Engineer: The target is the bacterial transcriptional regulatory protein DegU: MMDRVRLVIAEDDPTMCRSLKMILQTEEQIDLLGCAGDGEQALQLTMQFEPHVLLTDIQMPRLNGIEVTRRIARSAPHVRVVIWTVMGDEQTLFEAIKAGAIGYLLKDSPPQEIIESILAAARGESILHPAMAIRILKEFNRLRETEVQKSDLILDLTPRELEILKLIAQGKRNQEIADELCLARATVRNYISNILFKLHANSRTEAAMIAVKKGLI

The starting minibinder is: QFPPMNRAEVRAMLLRLLGIYIGFKKGLERMREDPNADDDDYDDLYRRFLRFRRYIMDFMDFAQPVLKQ

Here is the predicted structure of the unmutated complex.
């Protein structure tokens, strides 16, 4: 019952890449398919192997990891991308999630967390602390304030939750939502569960009706 | 020279050494960005980093046959 997680990693530091490769090769649950030294190689190996998970740094030659993520979201949307980086600023985090990353891991986290995060991503679990989700919402609201002041009355829903709710109201199924937003199906289920909880709804149809009634969509 | 190690011990050491390696790279980045950092202090840390990088590469050469068995 334990299918191995098919993994590609992208890391331009050869010493770090070799060390990580040796560690991951001892993991029975992980099948490391390849290591890319730059963003173009990362994209090439991802298209060639169609891994379950791509673990990628942001700062890489040729294509950075956010651009790689964006291209994968268009071309291979079932691949779960986890960012593994030293960059911890809010704007970089926001751009990575917007591009379609399911997770964002700082390199100063204990290295043991890398393996746990790869396995979680393969299950479609978002590797994003709730405090980071709140920070993403604040950044999104700040950008919208410079364009058009819209209601801040959507206090309980994150921007991604609102996007999913709009697609639910359009009659989209979970796979269609996942494809359109470049999310794993399990990730969509998790968002929907949170939306139902926050709106006190017993079904996705009820949640959509509440959202229309309250003018959230 | 490294003492004899089994697979579990080699794996634990690799994880520890990787953590130290990441720490060196973060320290060098912080000093490069710090306008008050002394160039001689940066060079000292960089030389220590290079020695550690050689050490971890030597350990990986030692560890590779152990992990394949």
């Amino acid at each position: 019952m334990m299918d191995r997680v098919r993994l590609v990693i992208a890391e331009d530091d050869p010493t770090m890449c070799r060390s990580l490769k040796m560690i991951l090769q001892t993991e029975e649950q992980i099948d490391l398919l390849g290591c890319a030294g730059d963003g173009e190689q990362a994209l090439q190996l991802t298209m060639q192997f169609e891994p379950h998970v791509l673990l990628t740094d942001i700062q890489m030659p040729r294509l950075n990891g956010i651009e790689v993520t964006r291209r994968i979201a268009r071309s291979a949307p079932h691949v779960r991308v986890v960012i593994w980086t030293v960059m911890g600023d809010e704007q970089t985090l926001f751009e990575a999630i917007k591009a379609g990353a399911i997770g964002y891991l700082l390199k100063d986290s204990p290295p043991q967390e890398i393996i746990e995060s790869i396995l979680a991503a393969a299950r479609g679990e978002s590797i994003l602390h709730p405090a980071m989700a709140i920070r993403i919402l604040k950044e999104f609201n700040r950008l919208r304030e410079t364009e058009v002041q819209k209601s801040d009355l959507i206090l309980d829903l994150t921007p991604r939750e609102l996007e999913i709710l709009k697609l639910i109201a359009q009659g989209k199924r979970n796979q269609e939502i996942a494809d359109e937003l470049c999310l794993a199906r399990a990730t969509v289920r998790n968002y929907i569960s949170n939306i139902l909880f926050k709106l006190h709804a017993n079904s996705r149809t009820e949640a959509a009706m509440i959202a229309v009634k309250k003018g959230l969509i | 020279q490294f003492p004899p190690m089994n697979r579990a011990e080699v794996r634990a050491m690799l994880l520890r050494l990787l953590g130290i390696y990441i720490g060196f790279k973060k320290g060098l980045e912080r000093m490069r960005e710090d306008p008050n950092a002394d160039d001689d202090d940066y060079d000292d840390l960089y030389r220590r980093f290079l020695r550690f990088r050689r050490y971890i590469m030597d350990f990986m050469d030692f560890a590779q046959p152990v992990l394949k068995q």

Analyst: All structures here are computed, so every effect on binding is a prediction rather than a measurement.

Engineer: What happens with L15V and I22Y, both in the binder's first helix?

Analyst: Predicted binding is greatly reduced. Originally, Leu15 rests against target Ile23 and Pro111, and Ile22 against target Met16 and Lys107. The variant has no reliable placement, and neither change can be blamed alone. The start remains the incumbent, our best design so far.

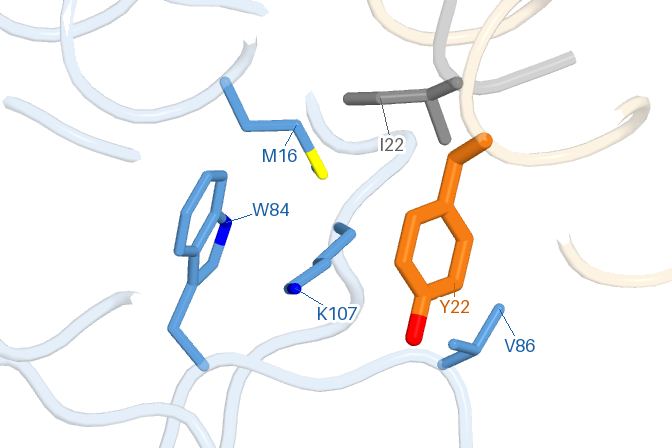
I22Y near target Met16, Trp84 and Lys107, with the old side chain gray, the new one orange and target residues blue. Dashes in these pictures mark polar contacts in a single prediction; some don't hold up in repeat predictions, and the text doesn't count them.

Engineer: And R7S in the first helix, with M60Y in the second?

Analyst: The pair sharply reduces predicted binding. Arg7 only grazes target Thr26, while Met60 lies across target Arg18, Ser19 and Met22. Tyrosine may be too bulky there, but with paired changes and no dependable bound structure, that is conjecture.

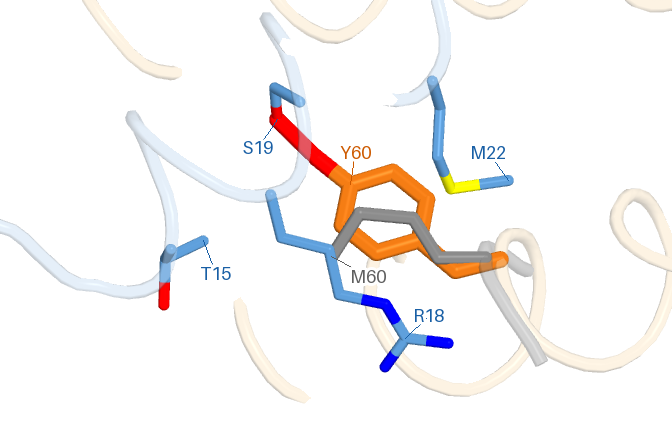
M60Y beside target Arg18, Ser19 and Met22.

Engineer: What does R11T do in the first helix?

Analyst: It leaves predicted binding much reduced. Arg11 touches and hydrogen-bonds to target Thr26 and forms a salt bridge with target Glu27. The variant's position is uncertain, but short, neutral threonine presumably lacks the necessary reach and charge.

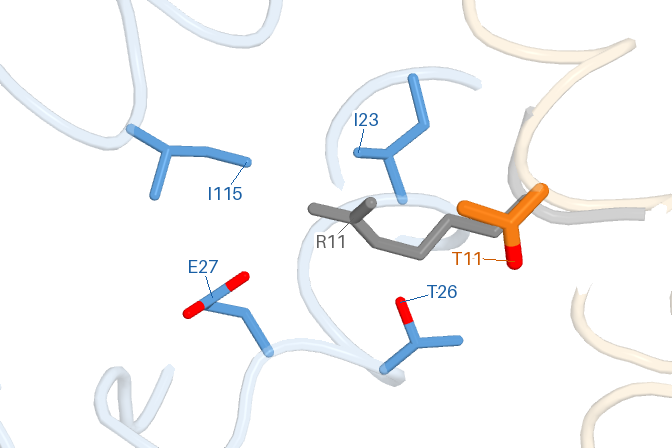
R11T near target Ile23, Thr26 and Glu27.

Engineer: How about R7N alone?

Analyst: Predicted binding is strongly reduced, and no convincing complex emerges. Arg7's faint contact with target Thr26 does not explain so large an effect.

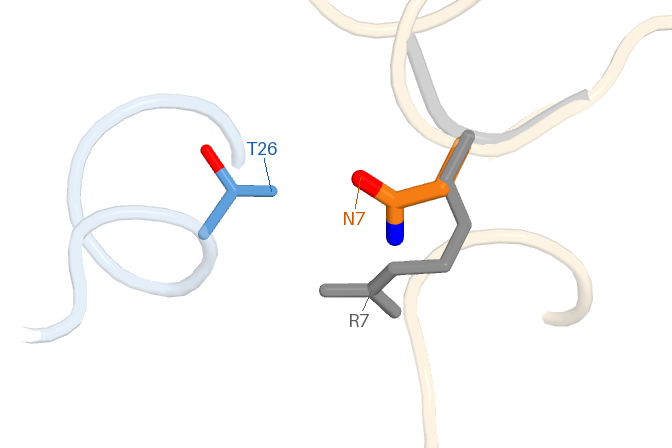
R7N overlaid on the earlier design's pose, beside target Thr26.

Engineer: How does I22Q fare?

Analyst: Predicted binding is reduced. Glutamine keeps isoleucine's contacts with target Met16 and Lys107 and adds a hydrogen bond to that lysine's backbone, while binder Leu18 picks up target Met16 and Pro111. Partly burying a polar amide may cost more than these additions repay.

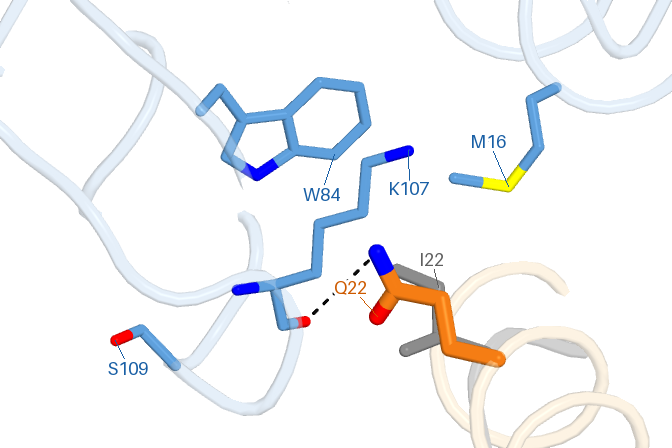
I22Q among target Met16, Trp84, Lys107 and Ser109.

Engineer: What about M60V?

Analyst: There is a large reduction in predicted binding. The variant cannot be placed with confidence, but short, beta-branched valine probably fails to span target Arg18, Ser19 and Met22 as methionine does. It also suits helices less well.

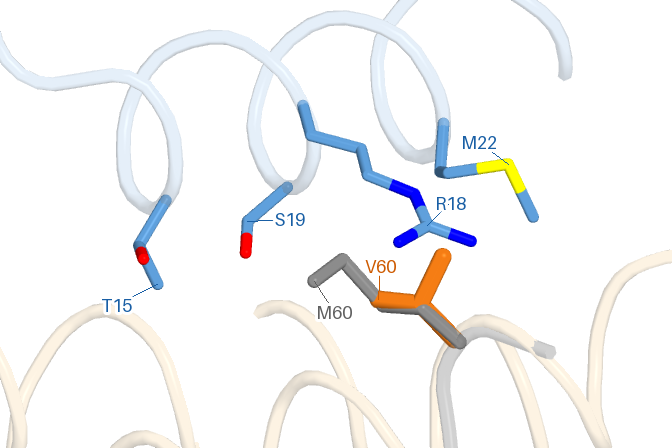
M60V facing target Arg18, Ser19 and Met22.

Engineer: And I56M, in the second helix?

Analyst: Predicted binding is greatly improved, making this design the incumbent. Isoleucine only skims target Thr15 and Ser19, whereas methionine settles against Thr15. Its longer, flexible chain plausibly closes a gap.

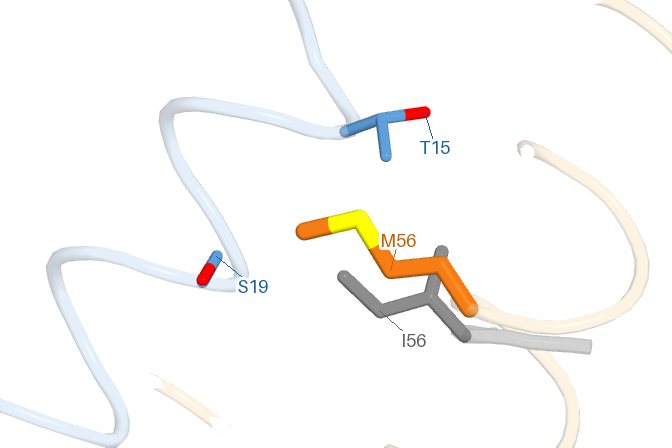
I56M beside target Thr15 and Ser19.

Engineer: With Met56 carried forward, what does Y21G do in the first helix?

Analyst: It reduces predicted binding severely. Tyr21 hydrogen-bonds to target Asp13 and covers target Asp13, Thr15 and Met16; glycine hardly reaches Met16. Binder Lys25 gains salt bridges to target Glu11 and Asp12, but these apparently cannot replace the ring. Glycine may also loosen the helix.

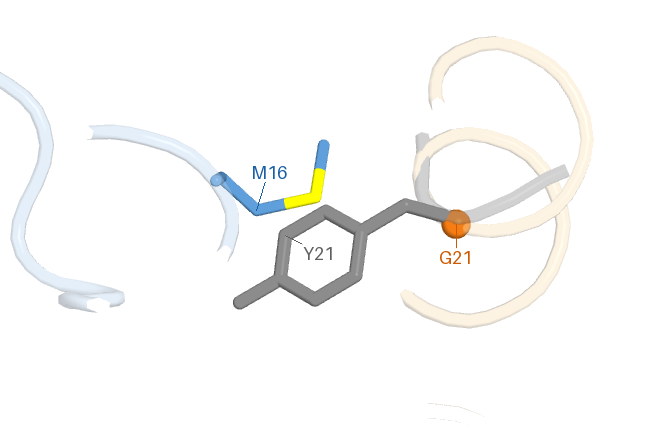
Y21G near target Met16, with the old binder overlaid on the new pose.

Engineer: Suppose we combine Y21L and I22Y?

Analyst: Predicted binding is heavily reduced. Leu21 retains target Thr15 and Met16 but loses Asp13, including the hydrogen bond. Tyr22 keeps target Met16 and Lys107 while trading Trp84 for Val86, and binder Lys26 loses its salt bridge to target Asp108. The missing hydrogen bond may matter, though neither change is isolated.

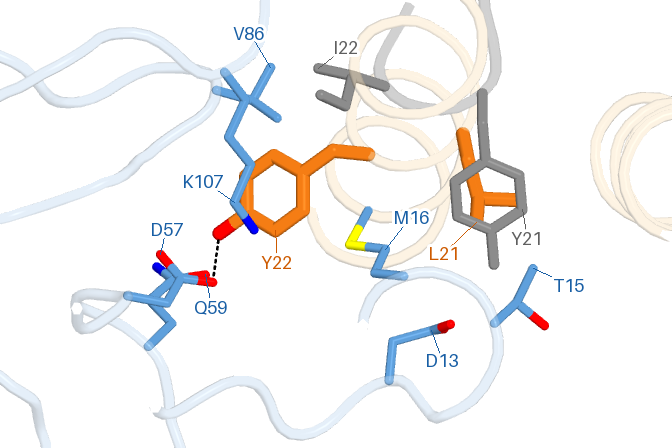
Y21L and I22Y near target Asp13, Thr15, Met16, Val86 and Lys107.

Engineer: What comes of K68D, at the end of the second helix?

Analyst: Predicted binding is improved, and this becomes the incumbent. Lysine has no lasting target contact, but aspartate hydrogen-bonds to target Gln25. Binder Gln64 also gains a bond to Gln25, and binder Arg7 to its backbone, while binder Leu67 leaves target Thr26. A short hydrogen-bond acceptor seems to organize this polar cluster.

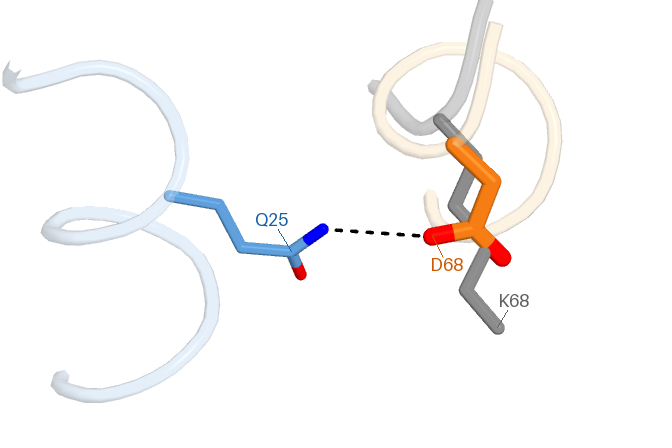
K68D beside target Gln25.

Engineer: Keeping Met56 and Asp68, what about A63T in the same helix?

Analyst: Predicted binding is essentially unchanged. Alanine and threonine both just brush target Met22, so the added hydroxyl and methyl appear to offer little. The incumbent keeps alanine.

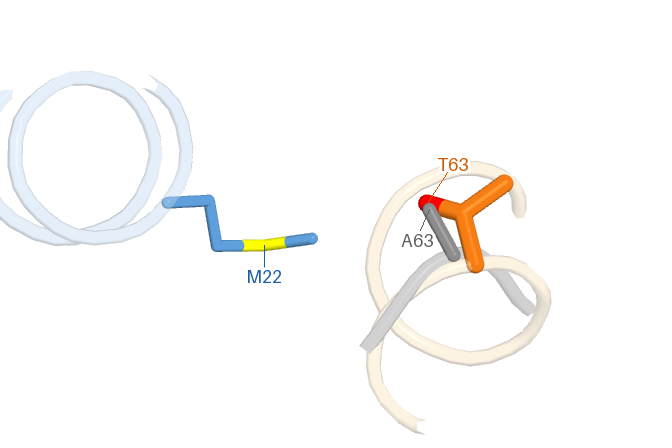
A63T near target Met22, with the old binder overlaid on the new pose.

Engineer: And L18Q, in the first helix?

Analyst: That reduces predicted binding. Leucine sits against target Leu20 and Ile23, while glutamine shifts to target Met16. Nearby contacts rearrange, with binder Ile22 losing target Trp84 and binder Lys26 gaining target Val86 and Met87. An amide is probably a poor match for this hydrophobic patch.

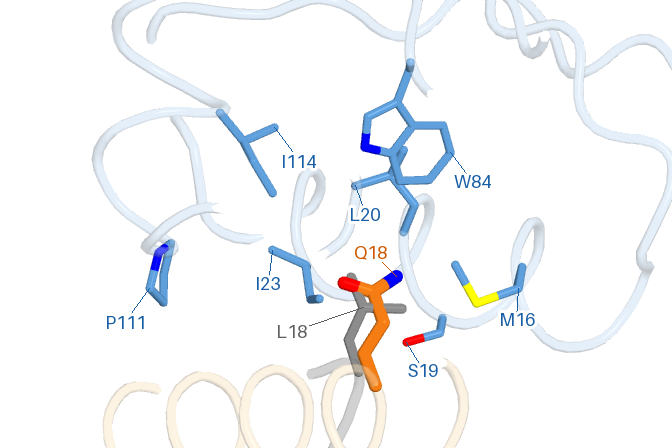
L18Q among target Met16, Leu20, Ile23 and Trp84.

Engineer: How does D68T compare with the incumbent?

Analyst: Its predicted binding is reduced. Threonine loses aspartate's hydrogen bond to target Gln25, and the bonds from binder Arg7 and Gln64 to that residue also disappear. Binder Leu67 returns to target Thr26. This near reversal of K68D suggests that aspartate itself helps, beyond simply removing lysine.

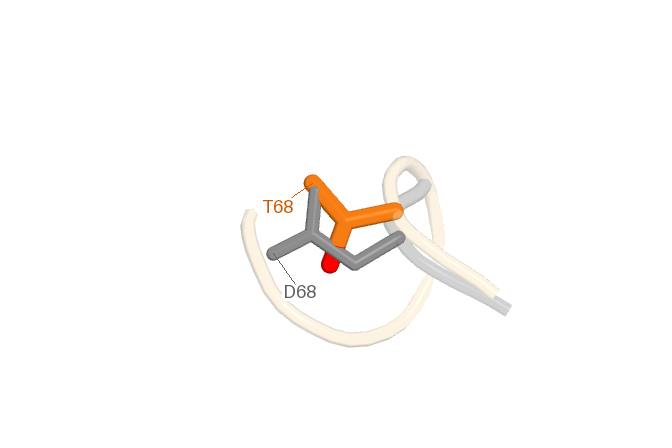
D68T with the old binder overlaid on the new pose and no target residue close enough to draw.

Engineer: What is the effect of G19L, in the first helix?

Analyst: Predicted binding is reduced. Leucine presses against target Pro111, which glycine scarcely meets, but binder Leu15 loses target Gln112. At target Gln25, binder Arg7 loses its bond and binder Leu67 swaps packing for a backbone hydrogen bond. The extra bulk may nudge the binder out of position.

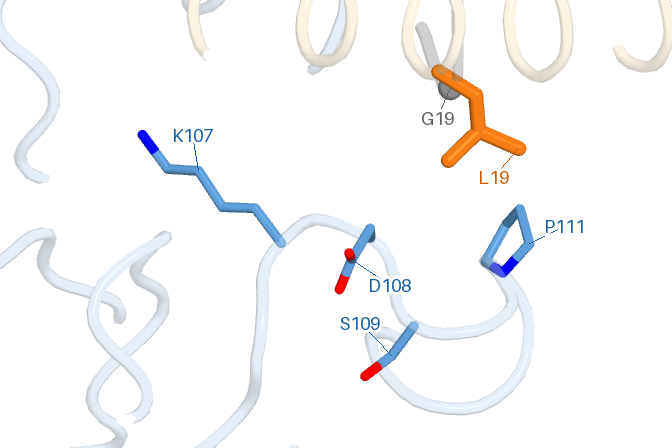
G19L near target Lys107, Asp108, Ser109 and Pro111.

Engineer: And K26I with E29L, farther along that helix?

Analyst: Together they improve predicted binding, giving a new incumbent. Position 26 exchanges its salt bridge to target Asp108 for packing against target Val86 and Asp108. Glu29 has no stable target partner, and Leu29 only grazes Val86. Binder Leu18 also gains target Pro111. Nonpolar cover over Val86 may explain the benefit, but neither change can take sole credit.

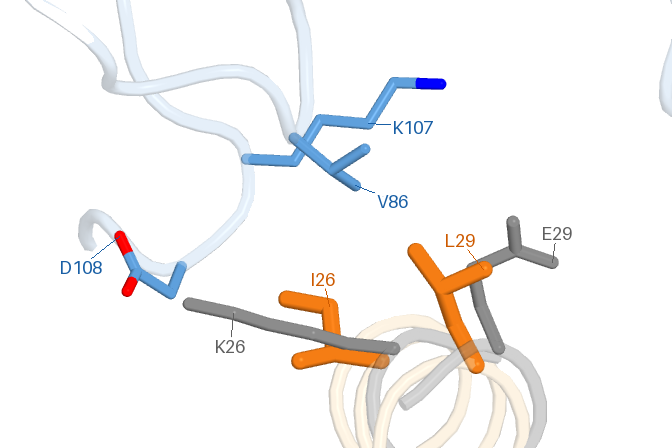
K26I and E29L beside target Val86, Lys107 and Asp108.

Engineer: On that background, what does M60L do?

Analyst: It leaves predicted binding about unchanged, so methionine stays. Leucine holds target Arg18 and Met22 but drops Ser19, while binder Leu67 regains target Thr26. Unlike valine, leucine seems long enough to fill this site.

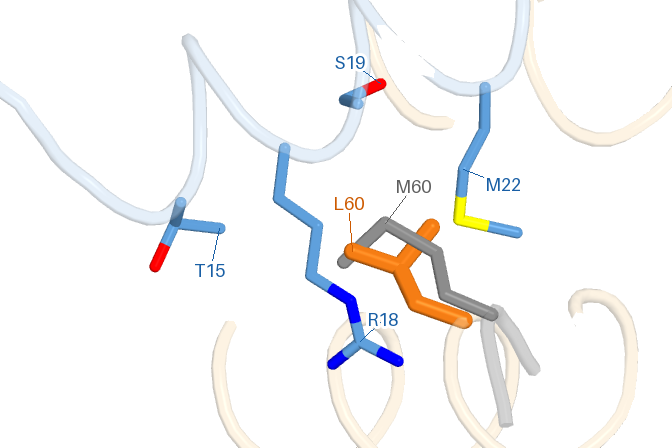
M60L facing target Arg18, Ser19 and Met22.

Engineer: Which design is best overall?

Analyst: The one carrying K26I, E29L, I56M and K68D, with predicted binding greatly improved over the start. Its sequence is: QFPPMNRAEVRAMLLRLLGIYIGFKIGLLRMREDPNADDDDYDDLYRRFLRFRRYMMDFMDFAQPVLDQ

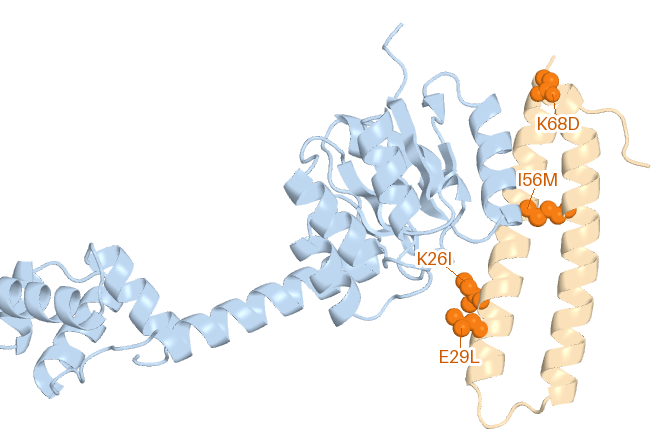
The whole final complex, with the target pale blue, the binder pale orange and the side chains changed from the start as orange spheres.

Engineer: So what does this target want from a binder?

Analyst: The predictions favor a hydrophobic center with polar anchors around it. On the binder's first helix, Leu14, Leu15, Leu18 and Ile22 cover the target surface formed by Met16, Met22, Ile23, Trp84 and Pro111. Ile26 and Leu29, favored as a pair, extend that face toward target Val86. On the second helix, nonpolar reach appears important: methionine at 56 for target Thr15, and methionine or leucine at 60 for target Arg18 and Met22.

The anchors are a long, positive Arg11 for target Thr26 and Glu27, Tyr21 and Lys25 for target Asp13, and the acceptor Asp68, joined by binder Arg7 and Gln64, for target Gln25. The predictions disfavor glutamine at binder positions 18 and 22, leucine's bulk at 19, valine at 60, and smaller replacements for Arg7, Arg11 or Tyr21. An added contact is not enough if it buries a polar group or disturbs the contacts around it.